Tuning a nanobody against a DUF3225 domain-containing protein

The surface this nanobody covers on its target, a DUF3225 domain-containing protein, is built from a helix, several strands and the loops beside them. It includes a run of glycines, where the backbone lies open to contact, along with some hydrophobic side chains and several arginines.

The target sequence is: MEEFDRASVEAEIRAEFEAYEAALGANDVERLTGFFWEDPRAARLSPGGGLYGHDQIAGFRKARDVSDIARELSEVRITAFSADFGTATCEYRRLGSGRRGAQSQVWMRRPEGWRIVSAHVSLDA

The starting nanobody sequence is: QLQLVESGGGLVQAGGSMRLSCAASRNIGSYMVGWHRQAPGKQRELVAKIIFDFTTYADSVKGRFTISRDNTKNTVYLQMNSLKVEDTAVYYCAAWDLQDMDEYWGQGTQVTVSS

Computed backbone of the complex, before any changes:
């Protein structure tokens, strides 16, 4: 069993998750893109298709329609699996439309800081 | 709602070329757009897709088909070269809004490749 300070790592990931959520609500494209790992293996998936690689994710953030992006979170869960790896998951509801969704993110500590290496976002009809 | 209208289908001899167009009723520059086809008695299959400048092709059409877009015309194209009888199908344009996770389909256009 690898020994690490679980509470400390979860607090770090929670801080990054909260910063990500703030950037999302503000549509801060540069910050949103910067949370993702700058690597072709990074992915952001959704029903209907995925974005594969940092460049596709950056393009999406720039082109995104933000008319209904404000959201209420629930069931926020931060789980650390090692000193350098954990997940952030939540459920959400878009405030404009009332549509419900879910999100999972895989966070890894990289030399440049914590980065999302994989994410999935769903949204009901 | 987004409307997609395909055009350019018809009859073509094997070895020939054809260009399909998918005209959108509004800007789709942030959408993932794809061409699918369905031959009689077969399941619908992805032929090609494009997101920004990134393209993906089914193995059966690589090197023969090219997907492209002209965002000034809200139009996505499928250039089909070296056509084979096996390419005979109804071709559908589809677009996915990755933000709202909505999908939209055109009515389809028939492509018939004669030997």
């Amino acid at each position: 069993m690898e020994e690490f300070d679980r509470a400390s790592v979860e607090a770090e990931i929670r801080a990054e998750f909260e910063a990500y959520e703030a950037a999302l609500g503000a549509n801060d494209v540069e910050r949103l893109t910067g949370f993702f790992w700058e690597d072709p293996r990074a992915a952001r998936l959704s029903p209907g298709g995925g974005l594969y690689g940092h460049d596709q994710i950056a393009g999406f953030r720039k082109a995104r329609d933000v008319s209904d992006i404000a959201r209420e979170l629930s069931e926020v869960r931060i789980t650390a699996f090692s000193a350098d790896f954990g997940t952030a998951t939540c459920e959400y509801r878009r405030l404009g439309s009332g549509r419900r969704g879910a999100q999972s993110q895989v966070w890894m500590r990289r030399p440049e800081g914590w980065r999302i290496v994989s994410a999935h976002v769903s949204l009901d009809a | 709602q987004l409307q997609l209208v395909e055009s350019g289908g018809g009859l073509v001899q094997a070895g020939g070329s054809m260009r399909l167009s998918c005209a959108a009723s509004r800007n789709i520059g942030s959408y993932m757009v794809g061409w699918h086809r369905q031959a009689p008695g077969k399941q619908r299959e992805l032929v090609a897709k494009i997101i920004f400048d990134f393209t993906t092709y089914a193995d059966s059409v690589k090197g023969r088909f090219t997907i492209s877009r002209d965002n000034t015309k809200n139009t996505v194209y499928l250039q089909m070269n070296s056509l084979k009888v096996e390419d005979t199908a109804v071709y559908y344009c589809a677009a996915w809004d990755l933000q709202d996770m909505d999908e939209y389909w055109g009515q389809g256009t028939q492509v018939t490749v004669s030997s």

Every structure and binding effect described here is computed rather than measured. Residues are numbered sequentially along each chain, not by an antibody scheme.

All three of the binder's CDR loops touch the target at the start. In CDR1, Ser30 rests on target Ala63 and Met32 on target Gly49. In CDR2, Ile51 meets target Leu51, while Phe52 and Phe54 lie along the target helix. CDR3 reaches across the strands with Trp96 and the stretch from Leu98 to Asp102. Each design mutates the running best, which at first is this starting sequence.

Design 1 carries F54V/Q99E, and the prediction is a large regression from the running best. Binder Phe54 originally lies against target Gln56, while binder Gln99 touches target Phe60 and hydrogen bonds to Arg64 and, through its backbone, Arg94. The mutant cannot be placed reliably on the target, so there are no new contacts to show which mutation is responsible.

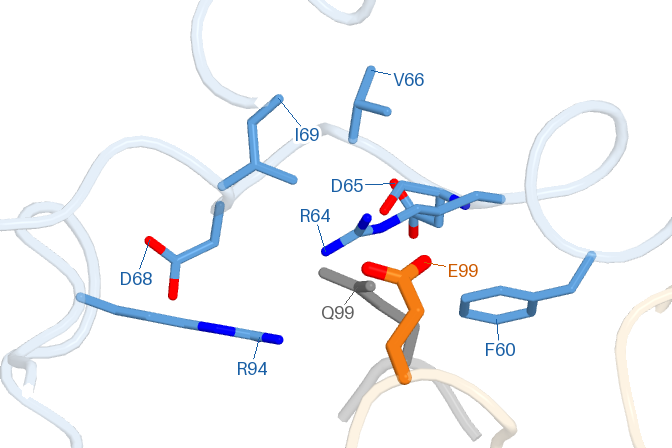
Q99E is laid onto the earlier design's pose near target Phe60, Arg64 and Arg94, with the old side chain gray, the new one orange and target residues blue. Here and below, any dashes link polar atoms that lie close in one sampled model; the text goes by what most predictions agree on, which may be fewer bonds.

In design 2, M101I pushes predicted binding downward. Binder Met101 spreads across target Ser46, Pro47, Val121, Ser122 and Leu123, and with isoleucine the binding pose becomes uncertain. Both residues are hydrophobic, so shape is the likely issue: a long, flexible methionine can reach where a shorter, branched side chain may not.

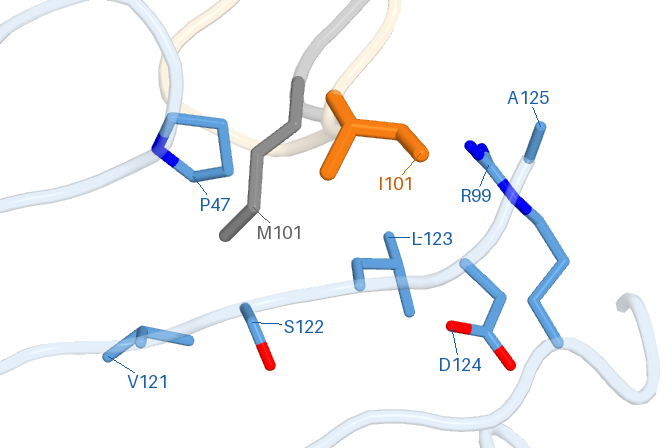
M101I is shown beside target Pro47, Val121, Ser122 and Leu123.

The F54T mutation in design 3 severely compromises predicted affinity. A small polar side chain replaces the ring that lies on target Gln56, and no dependable pose emerges. Binder Phe54 seems to matter more than its modest contact suggests, perhaps by covering the helix or supporting the shape of CDR2.

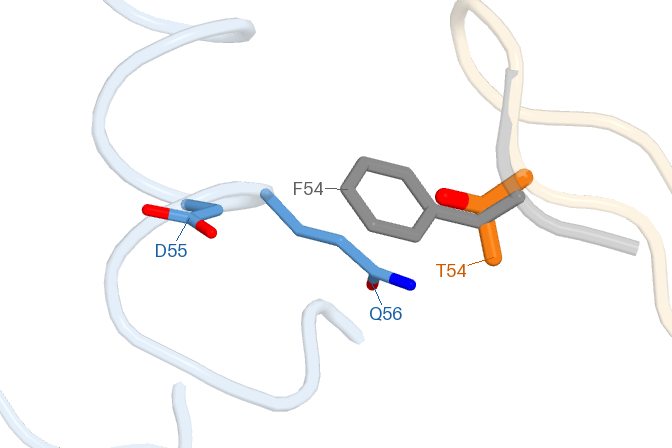
F54T is shown next to target Asp55 and Gln56.

Design 4 makes two changes to the binder, S30G/Q99L, and the computed outcome is a steep decline. Glycine removes the side chain beside target Ala63, and leucine cannot make glutamine's hydrogen bond to target Arg64. Either could contribute, but the modelled complex is too uncertain to say.

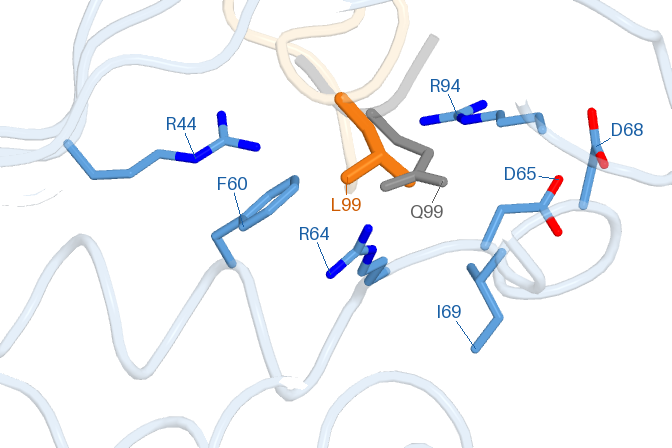
Q99L is overlaid on the earlier design's pose among target Phe60, Arg64, Asp65 and Arg94.

According to the structural model, M32I in design 5 increases binding. Where binder Met32 touches target Gly49, Ile32 covers both Gly49 and Gly50. Glycines offer no side chain to grip, and a stiff, branched hydrophobic residue plausibly sits well against their bare backbone. Elsewhere, binder Trp96 gains a hydrogen bond to target Ser46 and binder Phe52 reaches target Ala63, while Gln99 and Met101 lose touch with target Phe60 and Pro47, respectively. This becomes the running best.

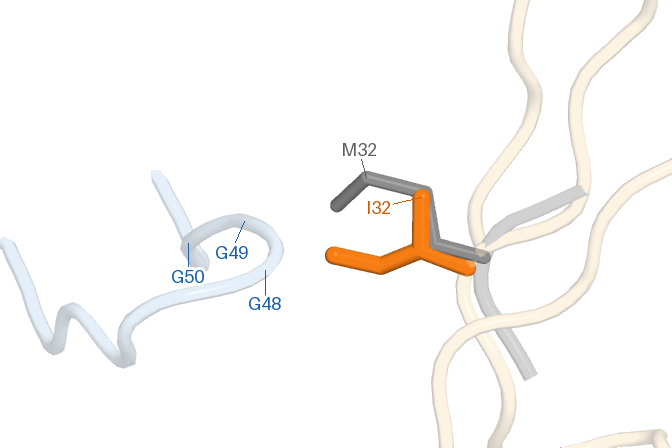
M32I is shown against target Gly48, Gly49 and Gly50.

Design 6, I32T, is a predicted regression from the running best. Threonine branches close to the backbone as isoleucine does, but it is shorter and polar, and it keeps no consistent contact with the target. Branching alone is apparently not enough.

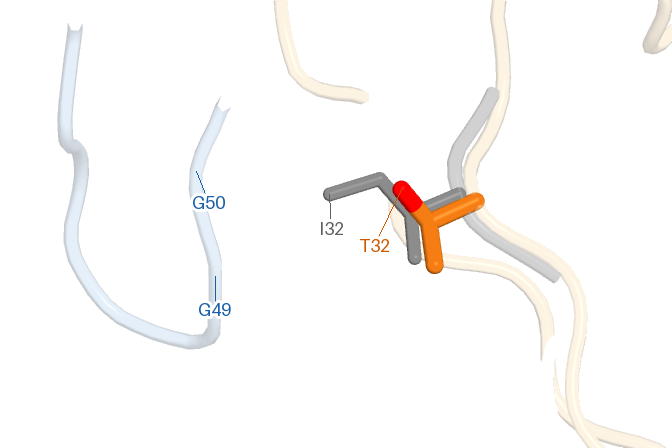
I32T is shown near target Gly49 and Gly50.

In design 7, F54V/D100S pushes modelled binding sharply downward. The binder gives up the ring lying on target Asp55 and Gln56 as well as the salt bridge from its Asp100 to target Arg94, and it no longer settles into a clear pose. The result fits the earlier sensitivity of Phe54, though serine may share the blame.

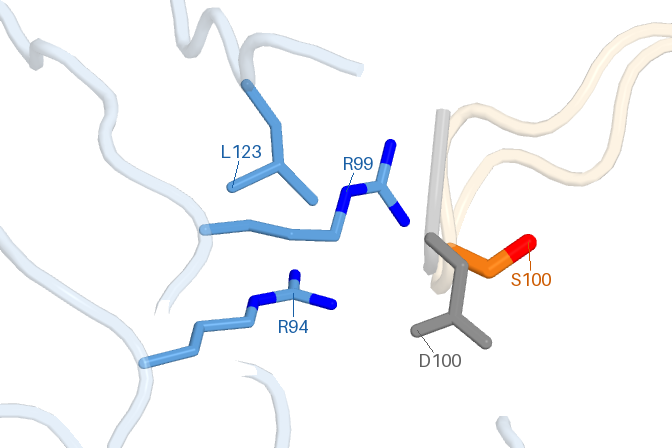
D100S is shown with target Arg94, Arg99 and Leu123.

The S30R/I51N mutations in design 8 compromise predicted affinity. Binder Arg30 keeps the contact with target Ala63 and adds a salt bridge to Asp65. However, binder Asn51 only grazes target Leu51 and Gln56, where isoleucine makes steady contact. One reading is that the new charge pair cannot repay the lost packing.

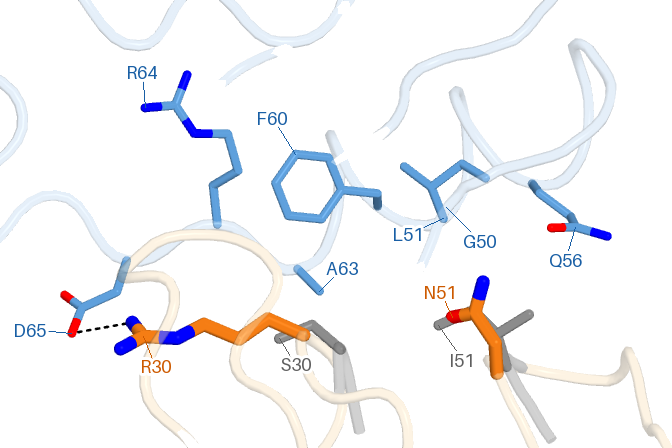
S30R/I51N is shown with target Leu51, Gln56, Ala63 and Asp65.

Design 9 changes the binder by I32N/D102R, and the expected outcome for binding is a large decline. Binder Asn32 leaves target Gly49 and Gly50 and merely brushes Gly48. Meanwhile, the salt bridge between binder Asp102 and target Arg99 gives way to two positive charges close together. Both changes look unfavorable, and their costs cannot be separated.

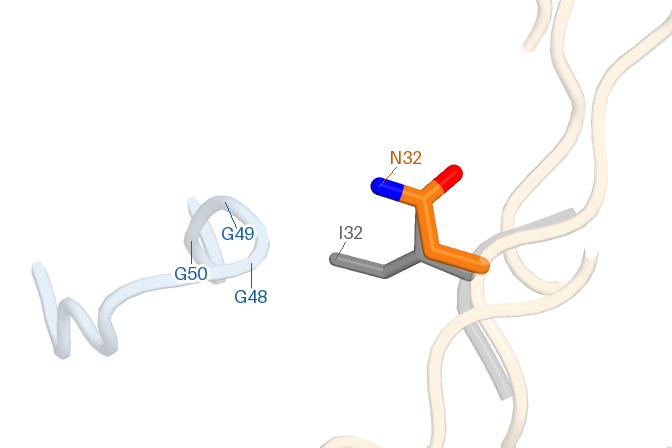
I32N is shown beside target Gly48, Gly49 and Gly50.

According to the model, S30L/D100G in design 10 leaves binding about the same. Binder Leu30 extends serine's contact with target Ala63 to Phe60 and Arg64. Binder Gly100 loses the salt bridge to target Arg94 but keeps the backbone hydrogen bond to target Arg99. That salt bridge may be dispensable, or the added packing may offset its loss. Neither mutation is carried forward.

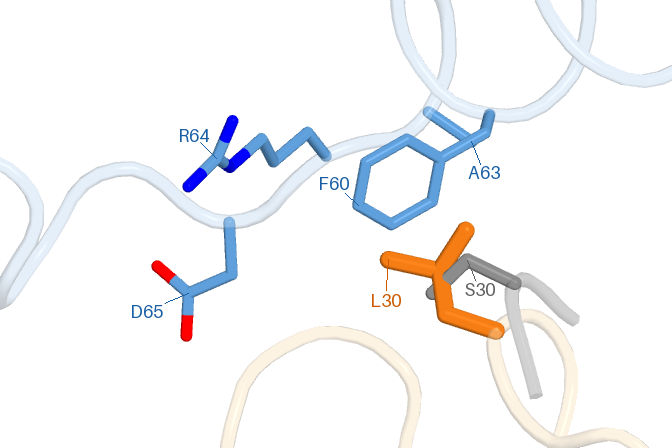
S30L is shown near target Phe60, Ala63 and Arg64.

Design 11 brings I32L, a computed regression from the running best. Binder Leu32 only skims target Gly48 and Gly49, whereas Ile32 rests on Gly49 and Gly50. The two side chains have the same atoms and differ in where they branch, which suggests that this site needs a particular shape as well as hydrophobicity.

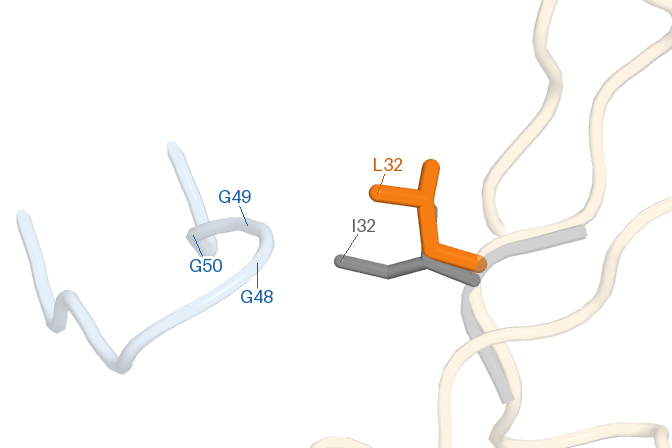
I32L is shown alongside target Gly48, Gly49 and Gly50.

In design 12, W96Y/D100K pushes predicted binding upward. Binder Tyr96 keeps tryptophan's hydrogen bond to target Ser46, trades contact with Pro47 for Gly49, and adds a hydrogen bond to the Gly48 backbone. A hydroxyl can both donate and accept hydrogen bonds, which may suit this exposed backbone. Binder Lys100 loses the salt bridge to target Arg94 but retains the backbone bond to target Arg99, and binder Gln99 picks up contacts with target Asp65 and Asp68. The credit belongs to the pair, and both join M32I in the running best.

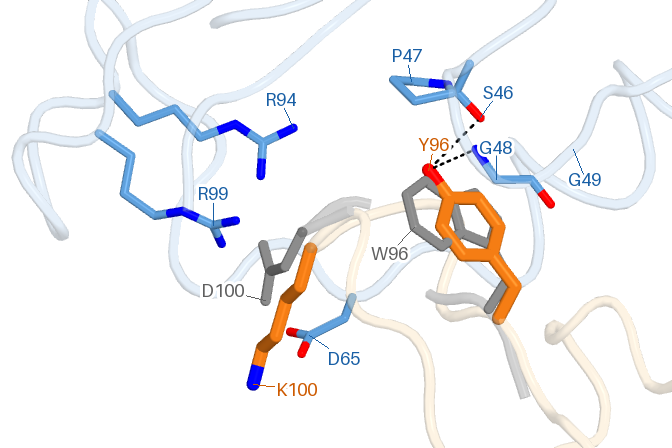
W96Y/D100K is shown with target Ser46, Gly48, Gly49, Arg94 and Arg99.

The G29L/Q99D mutations in design 13 boost predicted affinity. Binder Leu29 reaches target Ala63, where glycine has no lasting contact. Binder Asp99 replaces glutamine's hydrogen bonds to target Arg64 and Asp68 with salt bridges to Arg64 and Arg94, keeping its backbone bond to Arg94. In addition, binder Lys100 now pairs with target Asp65, and binder Leu98 regains a backbone hydrogen bond to target Arg44 seen in the starting design. An acid between two arginines is an appealing explanation, though the leucine may contribute too. Both mutations enter the running best.

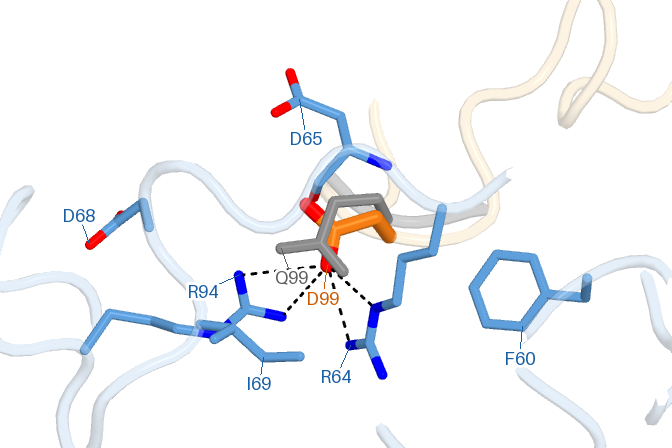
Q99D is shown among target Phe60, Arg64, Asp65 and Arg94.

Design 14 applies Y96M/K100W, and the modelled outcome is a steep decline. Methionine cannot reproduce tyrosine's hydrogen bonds to target Ser46 and Gly48, and tryptophan puts neutral bulk in place of the charge paired with target Asp65. Without a trustworthy pose, these remain possible causes only.

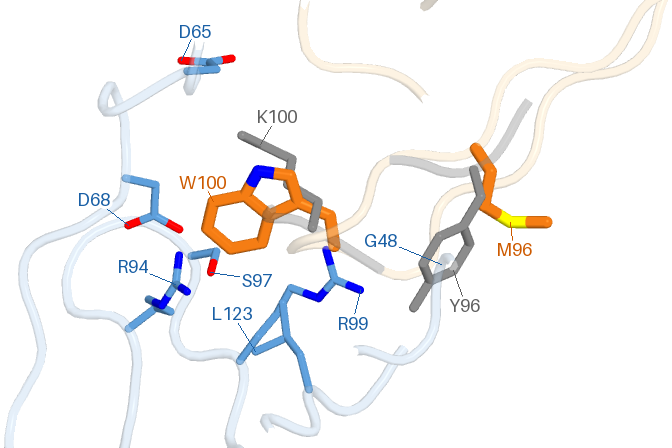
Y96M/K100W is shown with target Gly48, Asp65, Arg94 and Arg99.

According to the structural model, F52Y/L98F in design 15 greatly decreases binding. Binder Tyr52 keeps contact with target Gly59 but loses Phe60 and Ala63. Binder Phe98 spreads beyond target Leu51 and Phe60 onto Arg44, Leu45, Ser46, Gly49 and Gly50, yet it loses the backbone hydrogen bond to Arg44. Binder Lys100 also ends up near the like charge of target Arg94. The larger ring may touch more surface at the price of displacing its loop.

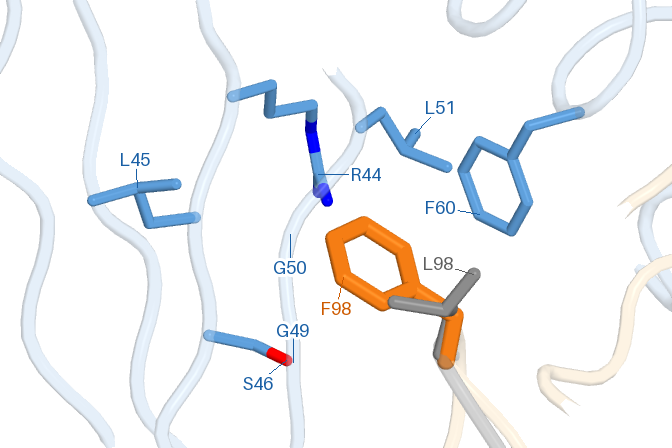
L98F is shown with target Arg44, Ser46, Gly49, Leu51 and Phe60.

Design 16 carries F52Y alone, and the prediction is a large regression. Binder Tyr52 hydrogen bonds to the backbone of target Gly59 and Phe60 but loses phenylalanine's contact with Ala63. Helix backbone groups are usually already paired, so the hydroxyl may gain little in return for shedding water. This mutation could account for the previous result by itself, leaving the effect of L98F unresolved.

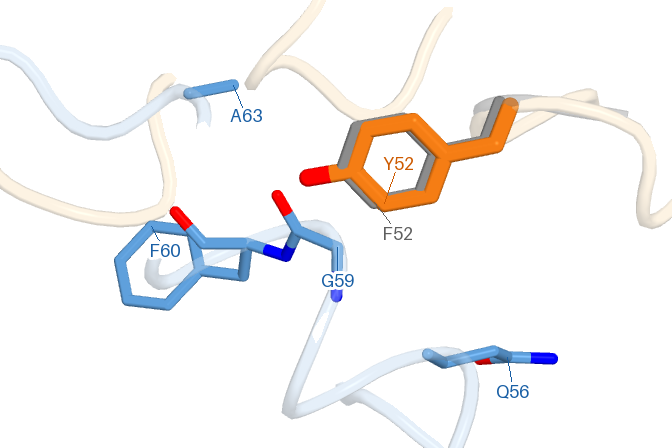
F52Y is shown against target Gln56, Gly59, Phe60 and Ala63.

In design 17, L98W/K100N pushes expected binding far downward. Binder Leu98 normally nestles against target Leu51 and Phe60, where tryptophan may be too large, and asparagine cannot keep lysine's salt bridge to target Asp65. The mutant has no well-defined placement against which to check either idea.

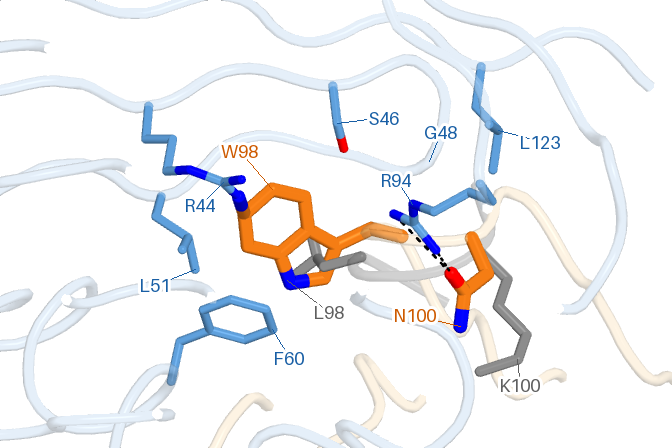
L98W/K100N is shown with target Arg44, Leu51, Phe60 and Arg94.

The K100E mutation in design 18 severely compromises computed affinity. Binder Glu100 exchanges the salt bridge with target Asp65 for one with target Arg99, and its backbone now bonds to that of target Gly48. Other CDR3 contacts shift as well: binder Asp99 gains a salt bridge to target Arg44, and binder Tyr96 loses its hydrogen bonds to target Ser46 and Gly48. An acid looks sensible near so many arginines, but this one appears to draw the loop into a poorer arrangement.

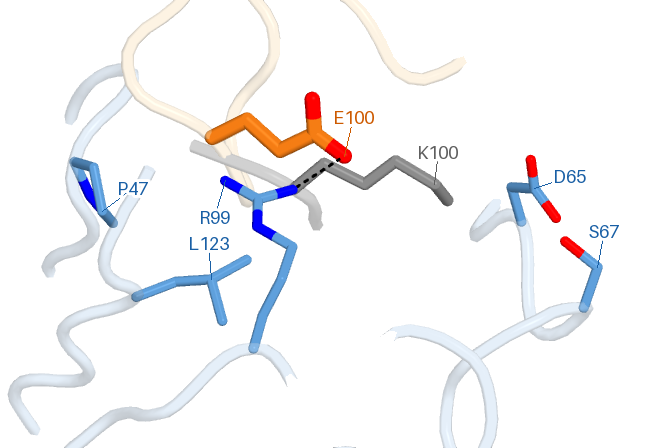
K100E is shown near target Pro47, Asp65 and Arg99.

Design 19 changes the binder by F54N/Y96F, and the predicted outcome is a large decline. Binder Asn54 still touches target Gln56, though without a broad ring. Binder Phe96 stays against target Ser46 and Gly48 but loses the hydrogen bonds to both. This is consistent with a useful tyrosine hydroxyl, but replacing Phe54 could also explain the drop.

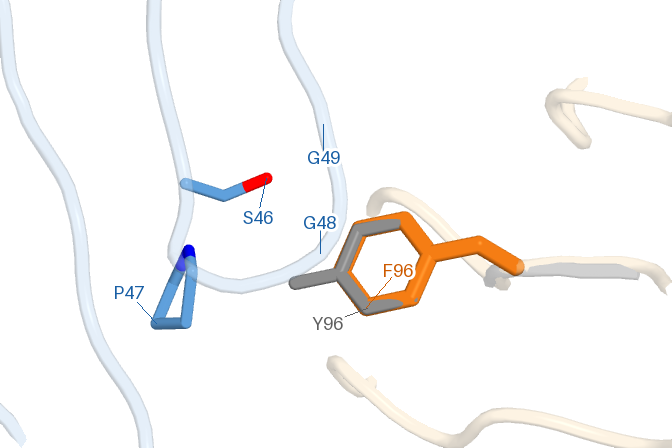
Y96F is shown beside target Ser46, Pro47, Gly48 and Gly49.

The best design overall is design 13, which carries G29L/M32I/W96Y/Q99D/D100K. It is predicted to bind far better than the starting nanobody, and its interface is modelled with confidence.

Its sequence is: QLQLVESGGGLVQAGGSMRLSCAASRNILSYIVGWHRQAPGKQRELVAKIIFDFTTYADSVKGRFTISRDNTKNTVYLQMNSLKVEDTAVYYCAAYDLDKMDEYWGQGTQVTVSS

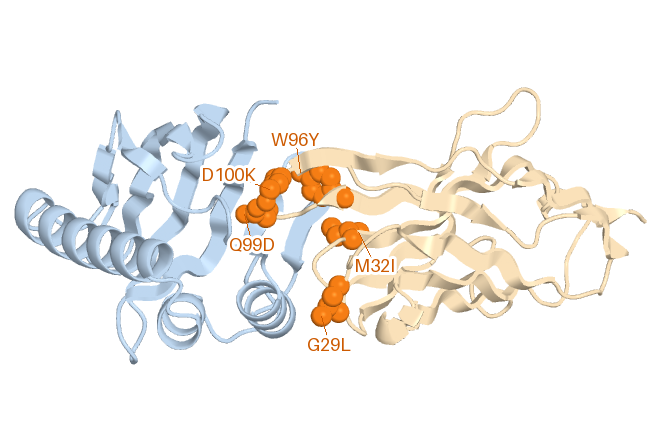
The whole final complex is shown with the target pale blue, the binder pale orange and the side chains that differ from the start as orange spheres.

Over the target's glycine run, the predictions favor close fit and hydrogen bonds. Isoleucine at binder position 32 outperforms methionine, leucine and threonine, and it is the only gain traced to a single mutation. Tyrosine at binder position 96, favored as part of a pair, bonds to target Ser46 and Gly48.

Along the target helix, the predictions favor phenylalanine at binder positions 52 and 54, with leucine at 29 a possible help against target Ala63. They also favor a flexible methionine at binder position 101, lying across target Val121 to Leu123. Keeping binder Ile51 and Leu98 looks prudent, although that evidence comes only from paired mutations.

In CDR3, the predictions favor charges matched to individual partners: binder Asp99 with target Arg64 and Arg94, binder Lys100 with target Asp65, and binder Asp102 with target Arg99. They argue against a hydroxyl on the binder's ring at 52, a small residue at 54, a polar one at 32, glutamate at 100 and probably a positive charge at 102. Several designs gain a salt bridge or hydrogen bond and still fall in predicted binding, so a new contact on this surface has to be weighed against the packing and bonds it displaces.